How can a small protein grip a site that mixes oily side chains, charged groups and exposed backbone? Any polar group it buries gives up water and needs a new partner, while any hydrophobic group has to fit. Here the site belongs to a [ribosomal protein bS18]-alanine N-acetyltransferase from an unclassified Nitrospirota bacterium, and the sequence may be one domain of it.

Target: MTEILFQRMKEEDLPEVLGIATLSFTAPWSEALFRIELQSPLSRPIVARQQGRIAGYLCSNLVLDEAQVLDLAVRPDLRRQGIASALIRETLACLRGKGCRAVFLEVRASNRAALALYAAEGFEVTGTRKNYYTSPLEDAVTMVLRFNS

Starting minibinder, 75 residues: DDDDDDDEEQIERIFELAYEVVMETVEDEEKRENLLKELEEIREKYKGDKDEFIVKVSKLAIRIAFEYYGGMINI

Structure prediction before any mutation:
Amino acid sequence: MTEILFQRMKEEDLPEVLGIATLSFTAPWSEALFRIELQSPLSRPIVARQQGRIAGYLCSNLVLDEAQVLDLAVRPDLRRQGIASALIRETLACLRGKGCRAVFLEVRASNRAALALYAAEGFEVTGTRKNYYTSPLEDAVTMVLRFNS
Amino acid sequence: DDDDDDDEEQIERIFELAYEVVMETVEDEEKRENLLKELEEIREKYKGDKDEFIVKVSKLAIRIAFEYYGGMINI
């Protein structure tokens, strides 16, 4: 079993993170946006490191007791090996420890892998947002995970 | 005081990053100008309060991420 280490994203990580983002999205977050996230007390940017290299990242925020998953990507050559599930589980454990009561997210309606992943982690569908995404135009599915009261 | 100078440098650095995010992300000229105005107002209002300045800019950056990118996932 290849060990996965989780760390808070640091400035030194940005070249690898930006590389993954560029390979993962047509319109990735800009470097400036990642740099704001590194400075933000509301944000929880983490990396998953495997064999000394960054395998994936997850950017989330927590405002009061509600969080959002904003950006999650895994290196293309390492997909379907449980790294995304591990990143989500690590993020949920940290958010629960900080008193978070609910985690929200949006995902393209066509993204079956992501929908299955979030459902397996306990997220439930709450609705759709018509024509939320562009390039291409597509509905979003909205989901929530609520921690037990 | 040296601590006050460091705070001003950090505020200016974060302001410049947020300015860059707006310029790179928001294509509509009217929306872009309104966001830059909001950013200037945040800097003016919180220029003596680095921690609150960072929080306000972070919220603006989150709004931009949500509005112009949405939830991003590739696994």
């Amino acid at each position: 079993m290849t060990e996965i280490l989780f760390q808070r994203m640091k400035e030194e990580d940005l070249p690898e993170v930006l590389g993954i983002a560029t390979l993962s999205f047509t319109a990735p977050w800009s470097e400036a946006l990642f740099r704001i996230e590194l400075q933000s007390p509301l944000s929880r940017p983490i990396v998953a490191r495997q064999q000394g290299r960054i395998a994936g990242y997850l950017c989330s925020n927590l405002v009061l007791d509600e969080a959002q998953v904003l950006d999650l990507a895994v290196r293309p050559d390492l997909r379907r090996q449980g790294i995304a599930s591990a990143l989500i589980r690590e993020t949920l454990a940290c958010l629960r420890g900080k008193g978070c009561r609910a985690v929200f997210l949006e995902v393209r309606a066509s993204n079956r892998a992501a929908l299955a992943l979030y459902a397996a982690e306990g997220f439930e569908v709450t609705g759709t947002r018509k024509n939320y995404y562009t390039s291409p135009l597509e509905d979003a599915v909205t989901m929530v995970l609520r921690f037990n009261s | 005081d040296d601590d006050d100078d460091d705070d001003e440098e950090q505020i200016e650095r974060i302001f410049e990053l947020a300015y860059e995010v707006v310029m790179e992300t928001v294509e509509d000229e009217e929306k872009r100008e309104n966001l830059l105005k909001e950013l200037e107002e945040i800097r003016e209002k919180y220029k003596g309060d680095k921690d609150e300045f960072i929080v306000k800019v972070s919220k603006l950056a989150i709004r931009i991420a949500f509005e112009y990118y949405g939830g991003m996932i590739n696994i």

All structures and binding outcomes here are computed predictions, not assay results. Each round mutates the best design so far and is compared with it. Mutated residues belong to the binder, and the partners they touch belong to the target.

How do L17F, E24F and M72Q look for binding? In the first helix, L17 rests against A32, R35 and I36, and E24 grazes S30. In the binder's strand, M72 contacts F25, P28, W29 and D71. Poor: predicted binding deteriorates sharply. F17 shifts toward S40 and L42, F24 takes over A32, and Q72 loses P28. The larger rings may displace the helix.

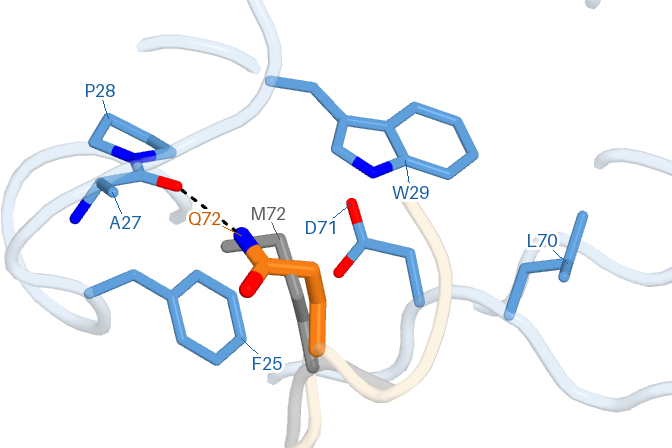
M72Q beside target F25, P28, W29 and D71, with the old side chain gray, the new one orange and target residues blue. Each close-up shows one of several predicted models, with close polar atoms joined by dashes; the description keeps to bonds found in a majority of the models.

Do L17T, F66H and I75G favor binding or disfavor it? L17 is as before, F66 in the third helix touches E106 and R129, and terminal I75 nestles among L72, A84, A114 and L117. They strongly disfavor it in the prediction. T17 loses R35, H66 moves to L70, and G75 keeps only a backbone bond to R80. Emptying the terminal hydrophobic pocket is a plausible cost.

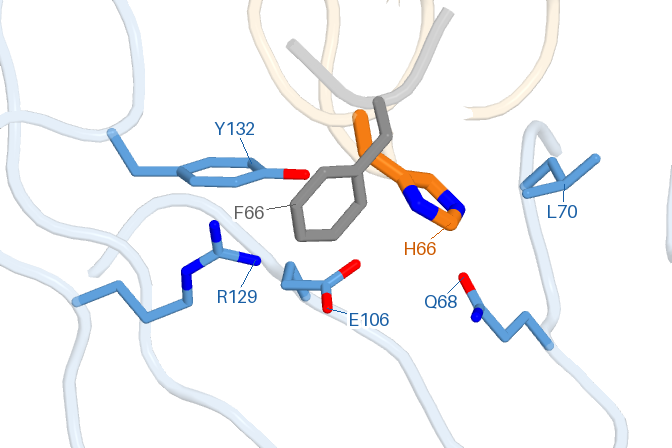
F66H with target Q68, L70, E106 and R129.

Might I14Q, V21M and M72Y make a weaker binder? I14 skims Q39, V21 meets A32 and L33, and M72 lies against F25 and W29. Yes, the prediction is much weaker. Y72 adds a hydrogen bond to A27 but loses its backbone bond to L70, M21 loses A32, and Q14 meets Q39. A ring may fit poorly where the strands pair.

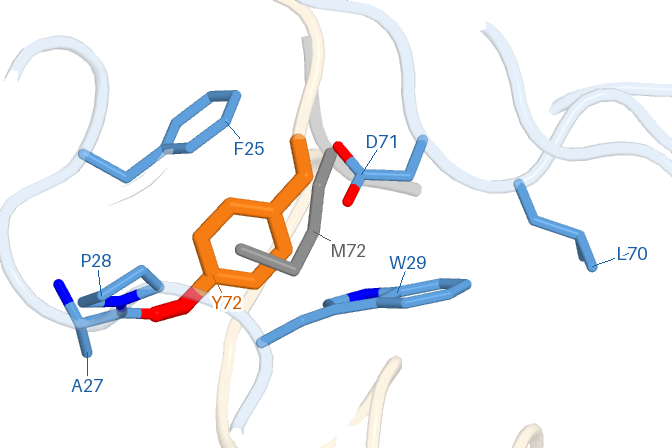
M72Y with target F25, A27, W29 and L70.

What is the outlook for I62Q, Y69W and N74H? I62 touches L42 and N61, Y69 touches W29 and L33, and N74 hydrogen-bonds to S24, V74 and R79. Modelled binding falls steeply. Q62 turns to E37 and L70, W69 adds A27, and H74 loses the bonds to S24 and V74. Frayed strand pairing may contribute.

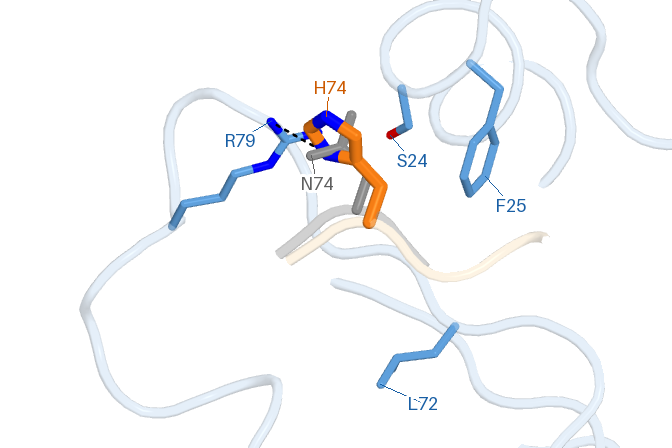
N74H with target S24, F25, L72 and R79.

Do Q10L, V21T and I54T help or hinder? Q10 and I54 lie lightly against Q39, while V21 sits on A32 and L33. They greatly hinder predicted binding. L10 gains contact with Q39, T54 stays peripheral, and T21 only brushes its neighbors. Threonine has valine's shape, but its hydroxyl probably suits this oily patch less well.

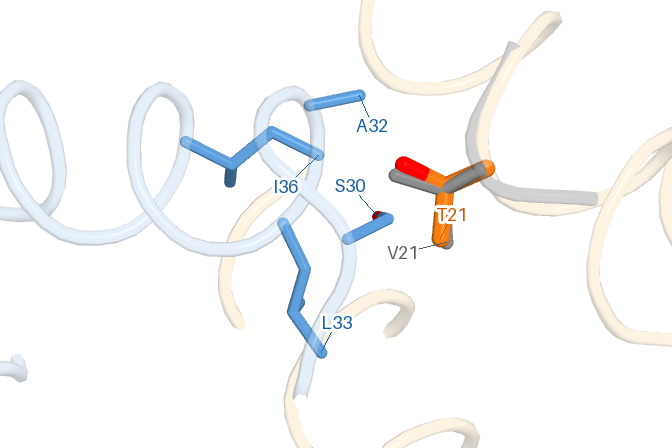
V21T with target S30, A32, L33 and I36.

Would A61G, Y69A and I75A weaken binding? A61 touches I36, Y69 covers W29 and L33, and I75 fills the terminal pocket. Yes, severely, in the model. G61 loses I36, A69 touches just A27, and A75 keeps only a backbone bond to R80. Each removes hydrophobic surface, which likely explains the loss.

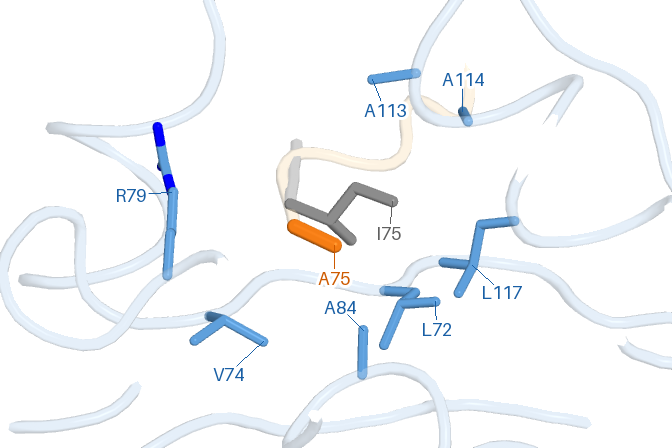
I75A with target L72, A84, A114 and L117.

How do A61M, I73V and N74M look? A61 meets I36, I73 contacts L72, A114 and Y118, and N74's side chain bonds to S24 and R79. Predicted binding is far poorer. M61 adds L33 and V73 keeps its neighbors, but M74 cannot make asparagine's side-chain bonds. That loss, or crowding at position 61, could be responsible.

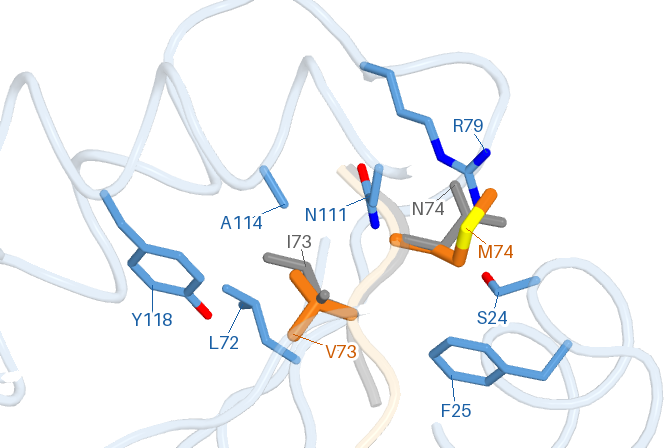
N74M and I73V with target S24, R79, A114 and Y118.

Do R13Y, I73H and I75V favor or disfavor binding? R13 has no steady partner, I73 lies by L72, A114 and Y118, and I75 occupies the terminal pocket. They favor predicted binding, and all three carry forward. H73 hydrogen-bonds to Y118 and the backbone of E106, V75 keeps the pocket occupied, and Y13 brushes R35 and Q39. Histidine plausibly satisfies polar groups that isoleucine cannot, though its share of the gain is not isolated.

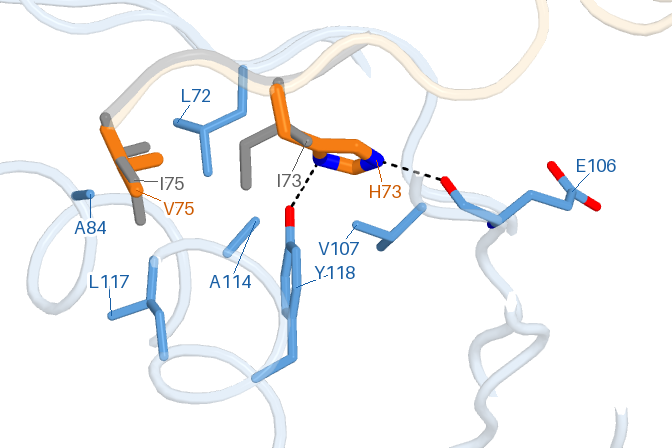
I73H and I75V with target L72, A84, E106, L117 and Y118.

Could L17E, A18G and H73F make a weaker binder? L17 touches A32, R35 and I36, A18 grazes I36, and H73 bonds to E106 and Y118. Yes, binding is predicted to weaken. F73 contacts L72, A114, L117 and Y118 but forfeits those hydrogen bonds. E17 also brings charge against oily neighbors, and G18 may loosen the helix.

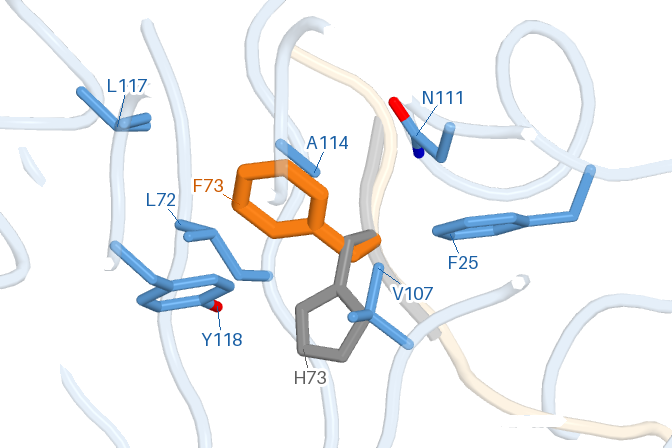
H73F with target L72, A114, L117 and Y118.

How do the prospects look with L17W, A18W and N74M? L17 and A18 face I36, and N74 bonds to S24 and R79. Computed binding deteriorates greatly. W17 slides toward Q39 and S40, W18 reaches L42, and M74 again lacks side-chain hydrogen bonds. Adjacent tryptophans are probably too bulky here.

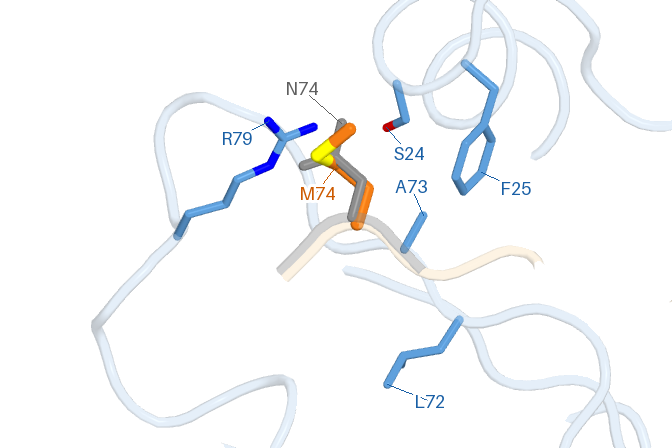
N74M with target S24, F25 and R79.

Are Q10N, A18P and M72G favorable or unfavorable? Q10 now bonds to Q39, A18 skims I36, and M72 touches F25, P28 and D71. They are highly unfavorable in the prediction. N10 loses its partner, and G72 gives up the side-chain contacts and the backbone bond to L70. P18 meets I36, but proline may disrupt the helix.

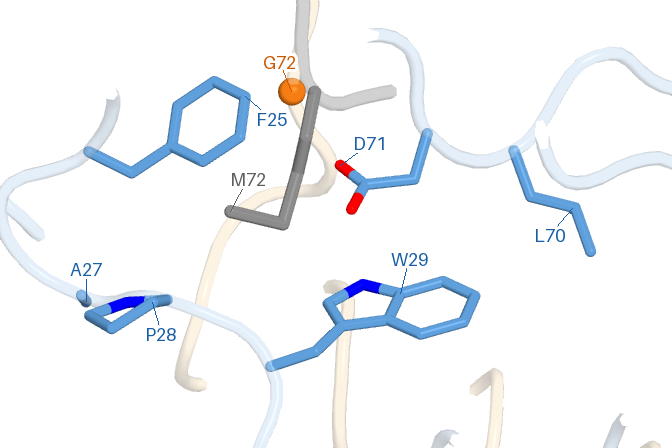
M72G with target F25, P28, L70 and D71.

Might V55L, G71S and M72E weaken the grip? V55 brushes P41 and L42, loop residue G71 bonds to Y133 through its backbone, and M72 pairs with L70 and L72. Yes, the modelled grip is weaker. L55 contacts L42, S71 bonds to V69 and L70, and E72 forms a salt bridge with R108. These gains apparently cannot offset position 72 losing P28, D71 and its bond to L70.

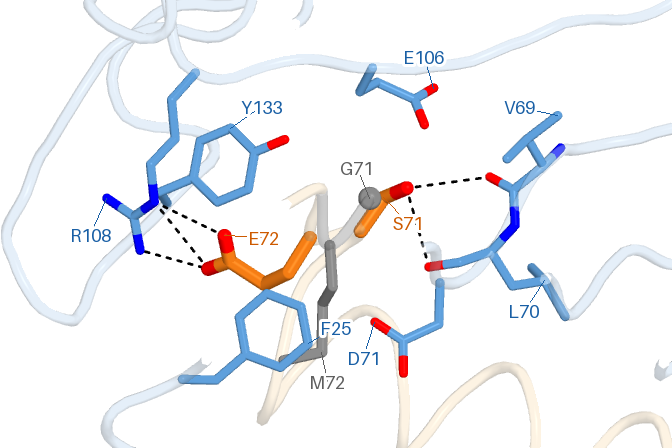
M72E and G71S with target F25, V69, L70, D71 and R108.

How do E24Y, M72I and V75A look for binding? E24 now bonds to S30, M72 lies against F25, and V75 sits among L72, A84, A113 and L117. Poor: predicted binding declines. Y24 finds no steady partner, I72 loses the bond to L70, and A75 only skims the pocket. Alanine again seems too small.

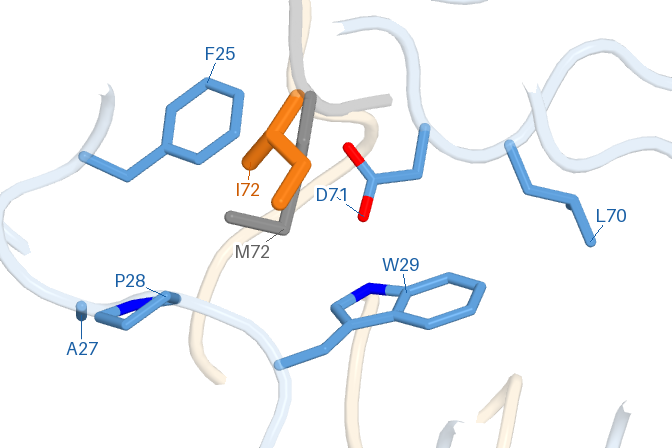
M72I with target F25, W29, L70 and D71.

Do Q10R, F66K and N74R favor binding or disfavor it? Q10 bonds to Q39, F66 touches E106 and R129, and N74 bonds to S24 and R79. They favor it in the model, and all three carry forward. K66 forms a salt bridge with E106 and a hydrogen bond with Q68, a likely source of the gain. R10 still bonds to Q39. R74 keeps the strand pairing but loses asparagine's side-chain bonds and approaches the like-charged R79, so those bonds appear dispensable.

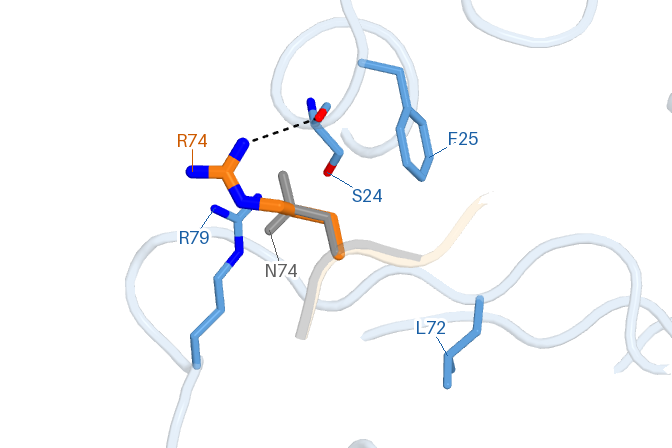
N74R with target S24, F25, L72 and R79.

Would A61S, G71D and M72A make a weaker binder? A61 touches I36, G71's backbone bonds to E106 and Y133, and M72 contacts F25 and D71. Yes, a weaker one is predicted. S61 withdraws from I36, D71 in the binder trades its backbone bonds for R108 and N111, and A72 loses F25 and the bond to L70. Lost hydrophobic contact may be the cost.

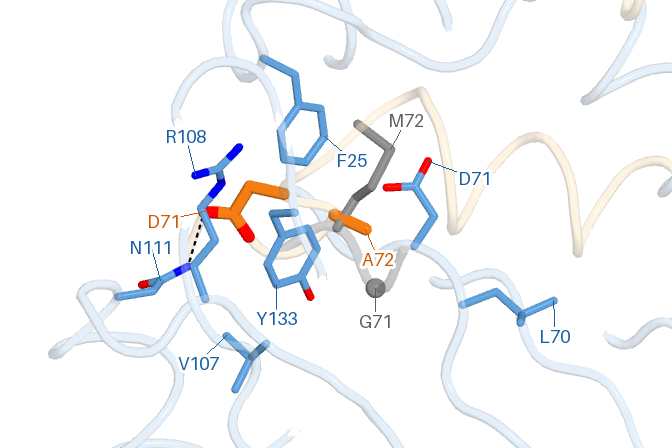
M72A and G71D with target F25, L70, R108 and N111.

How do V55S, K59L and G71D look? V55 and K59 lie by L42, and G71 bonds to E106 and Y133. Unremarkable: predicted binding is about unchanged, and the best design so far stays. S55 and L59 both touch L42, while the aspartate bonds to R108 and N111. It therefore seems tolerable, which casts suspicion on A61S or M72A in the previous round.

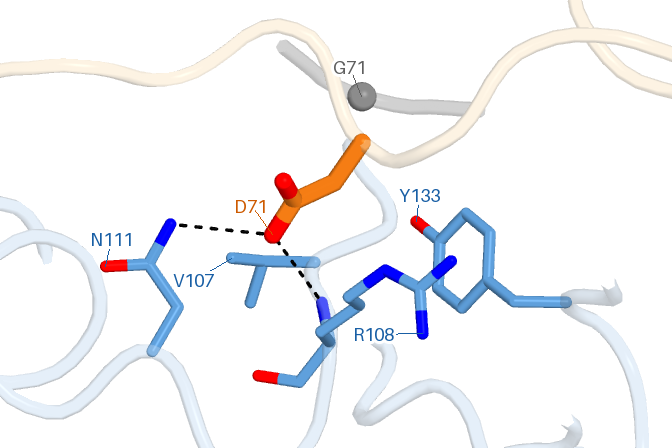
G71D with target V107, R108, N111 and Y133, the old binder laid onto the new pose.

Do I54Q, S58Y and G71H help or hinder? I54 touches P41, S58 bonds to S40 and touches L42, and G71 bonds to E106 and Y133. They hinder predicted binding. Q54 bonds to Q39, Y58 to E37 and N61, and H71 to Q68, V69 and E106. These gains do not explain the decline, though the third helix loses some contacts nearby.

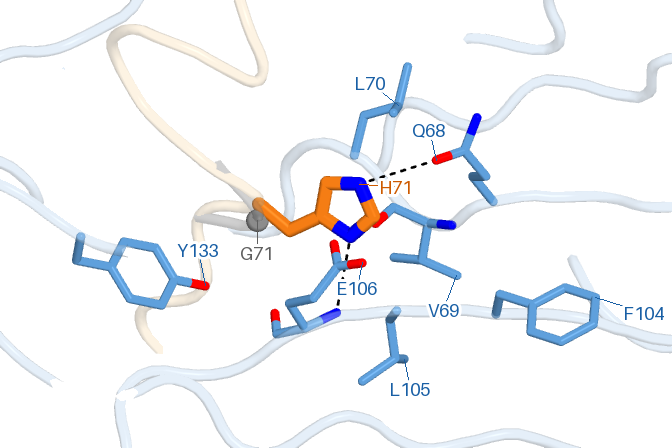
G71H with target Q68, V69, L70 and E106.

Might K66F, M72T and R74N weaken binding? K66 bonds to E106 and Q68, M72 touches F25 and D71, and R74 lies along S24, F25 and R79. Yes, computed binding weakens. N74 regains its side-chain bonds and T72 bonds to L70 and D71, but F66 loses the salt bridge. That loss may matter, although the threonine could also contribute.

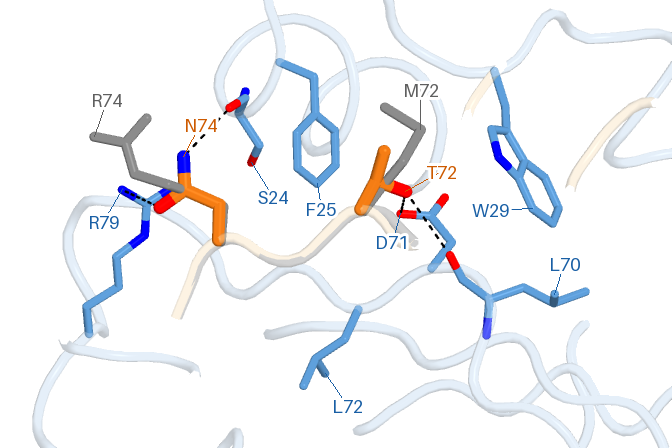
R74N and M72T with target S24, F25, L70, D71 and R79.

The best design overall carries Q10R, R13Y, F66K, I73H, N74R and I75V. It is predicted to bind better than the start, with a confidently modelled interface.

Final sequence: DDDDDDDEERIEYIFELAYEVVMETVEDEEKRENLLKELEEIREKYKGDKDEFIVKVSKLAIRIAKEYYGGMHRV

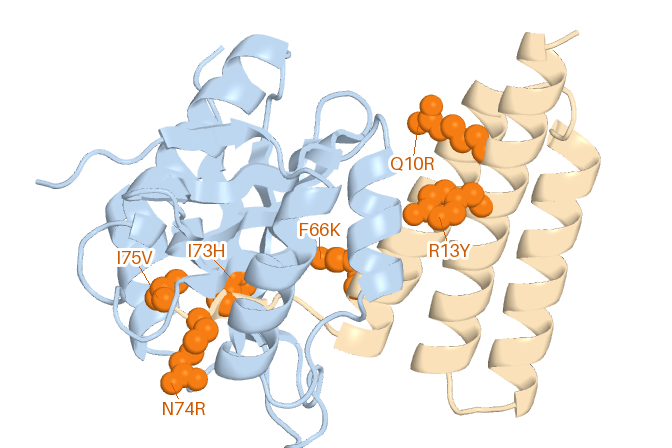
The final complex, with the target pale blue, the binder pale orange and side chains that differ from the start as orange spheres.

What, then, does this target want? The predictions favor a short binder strand whose positions 72 and 74 pair with the backbone of the target's L70, L72 and V74. They favor methionine at 72 against F25, histidine at 73 bonding to E106 and Y118, and valine or isoleucine in the pocket at 75. Arginine at 74 is accommodated, and lysine at 66 complements the target's E106. On the helices, they favor the binder's L17, V21, A61 and Y69 over the hydrophobic patch of the target's W29, A32, L33 and I36.

Because mutations always come in groups, the warnings are inferences too. The predictions argue against replacing the binder's M72, shrinking position 75 to alanine or glycine, putting bulky rings or polar groups at 17, changing V21 or A61, and placing proline or glycine within the first helix. Extra hydrogen bonds alone do not assure better predicted binding.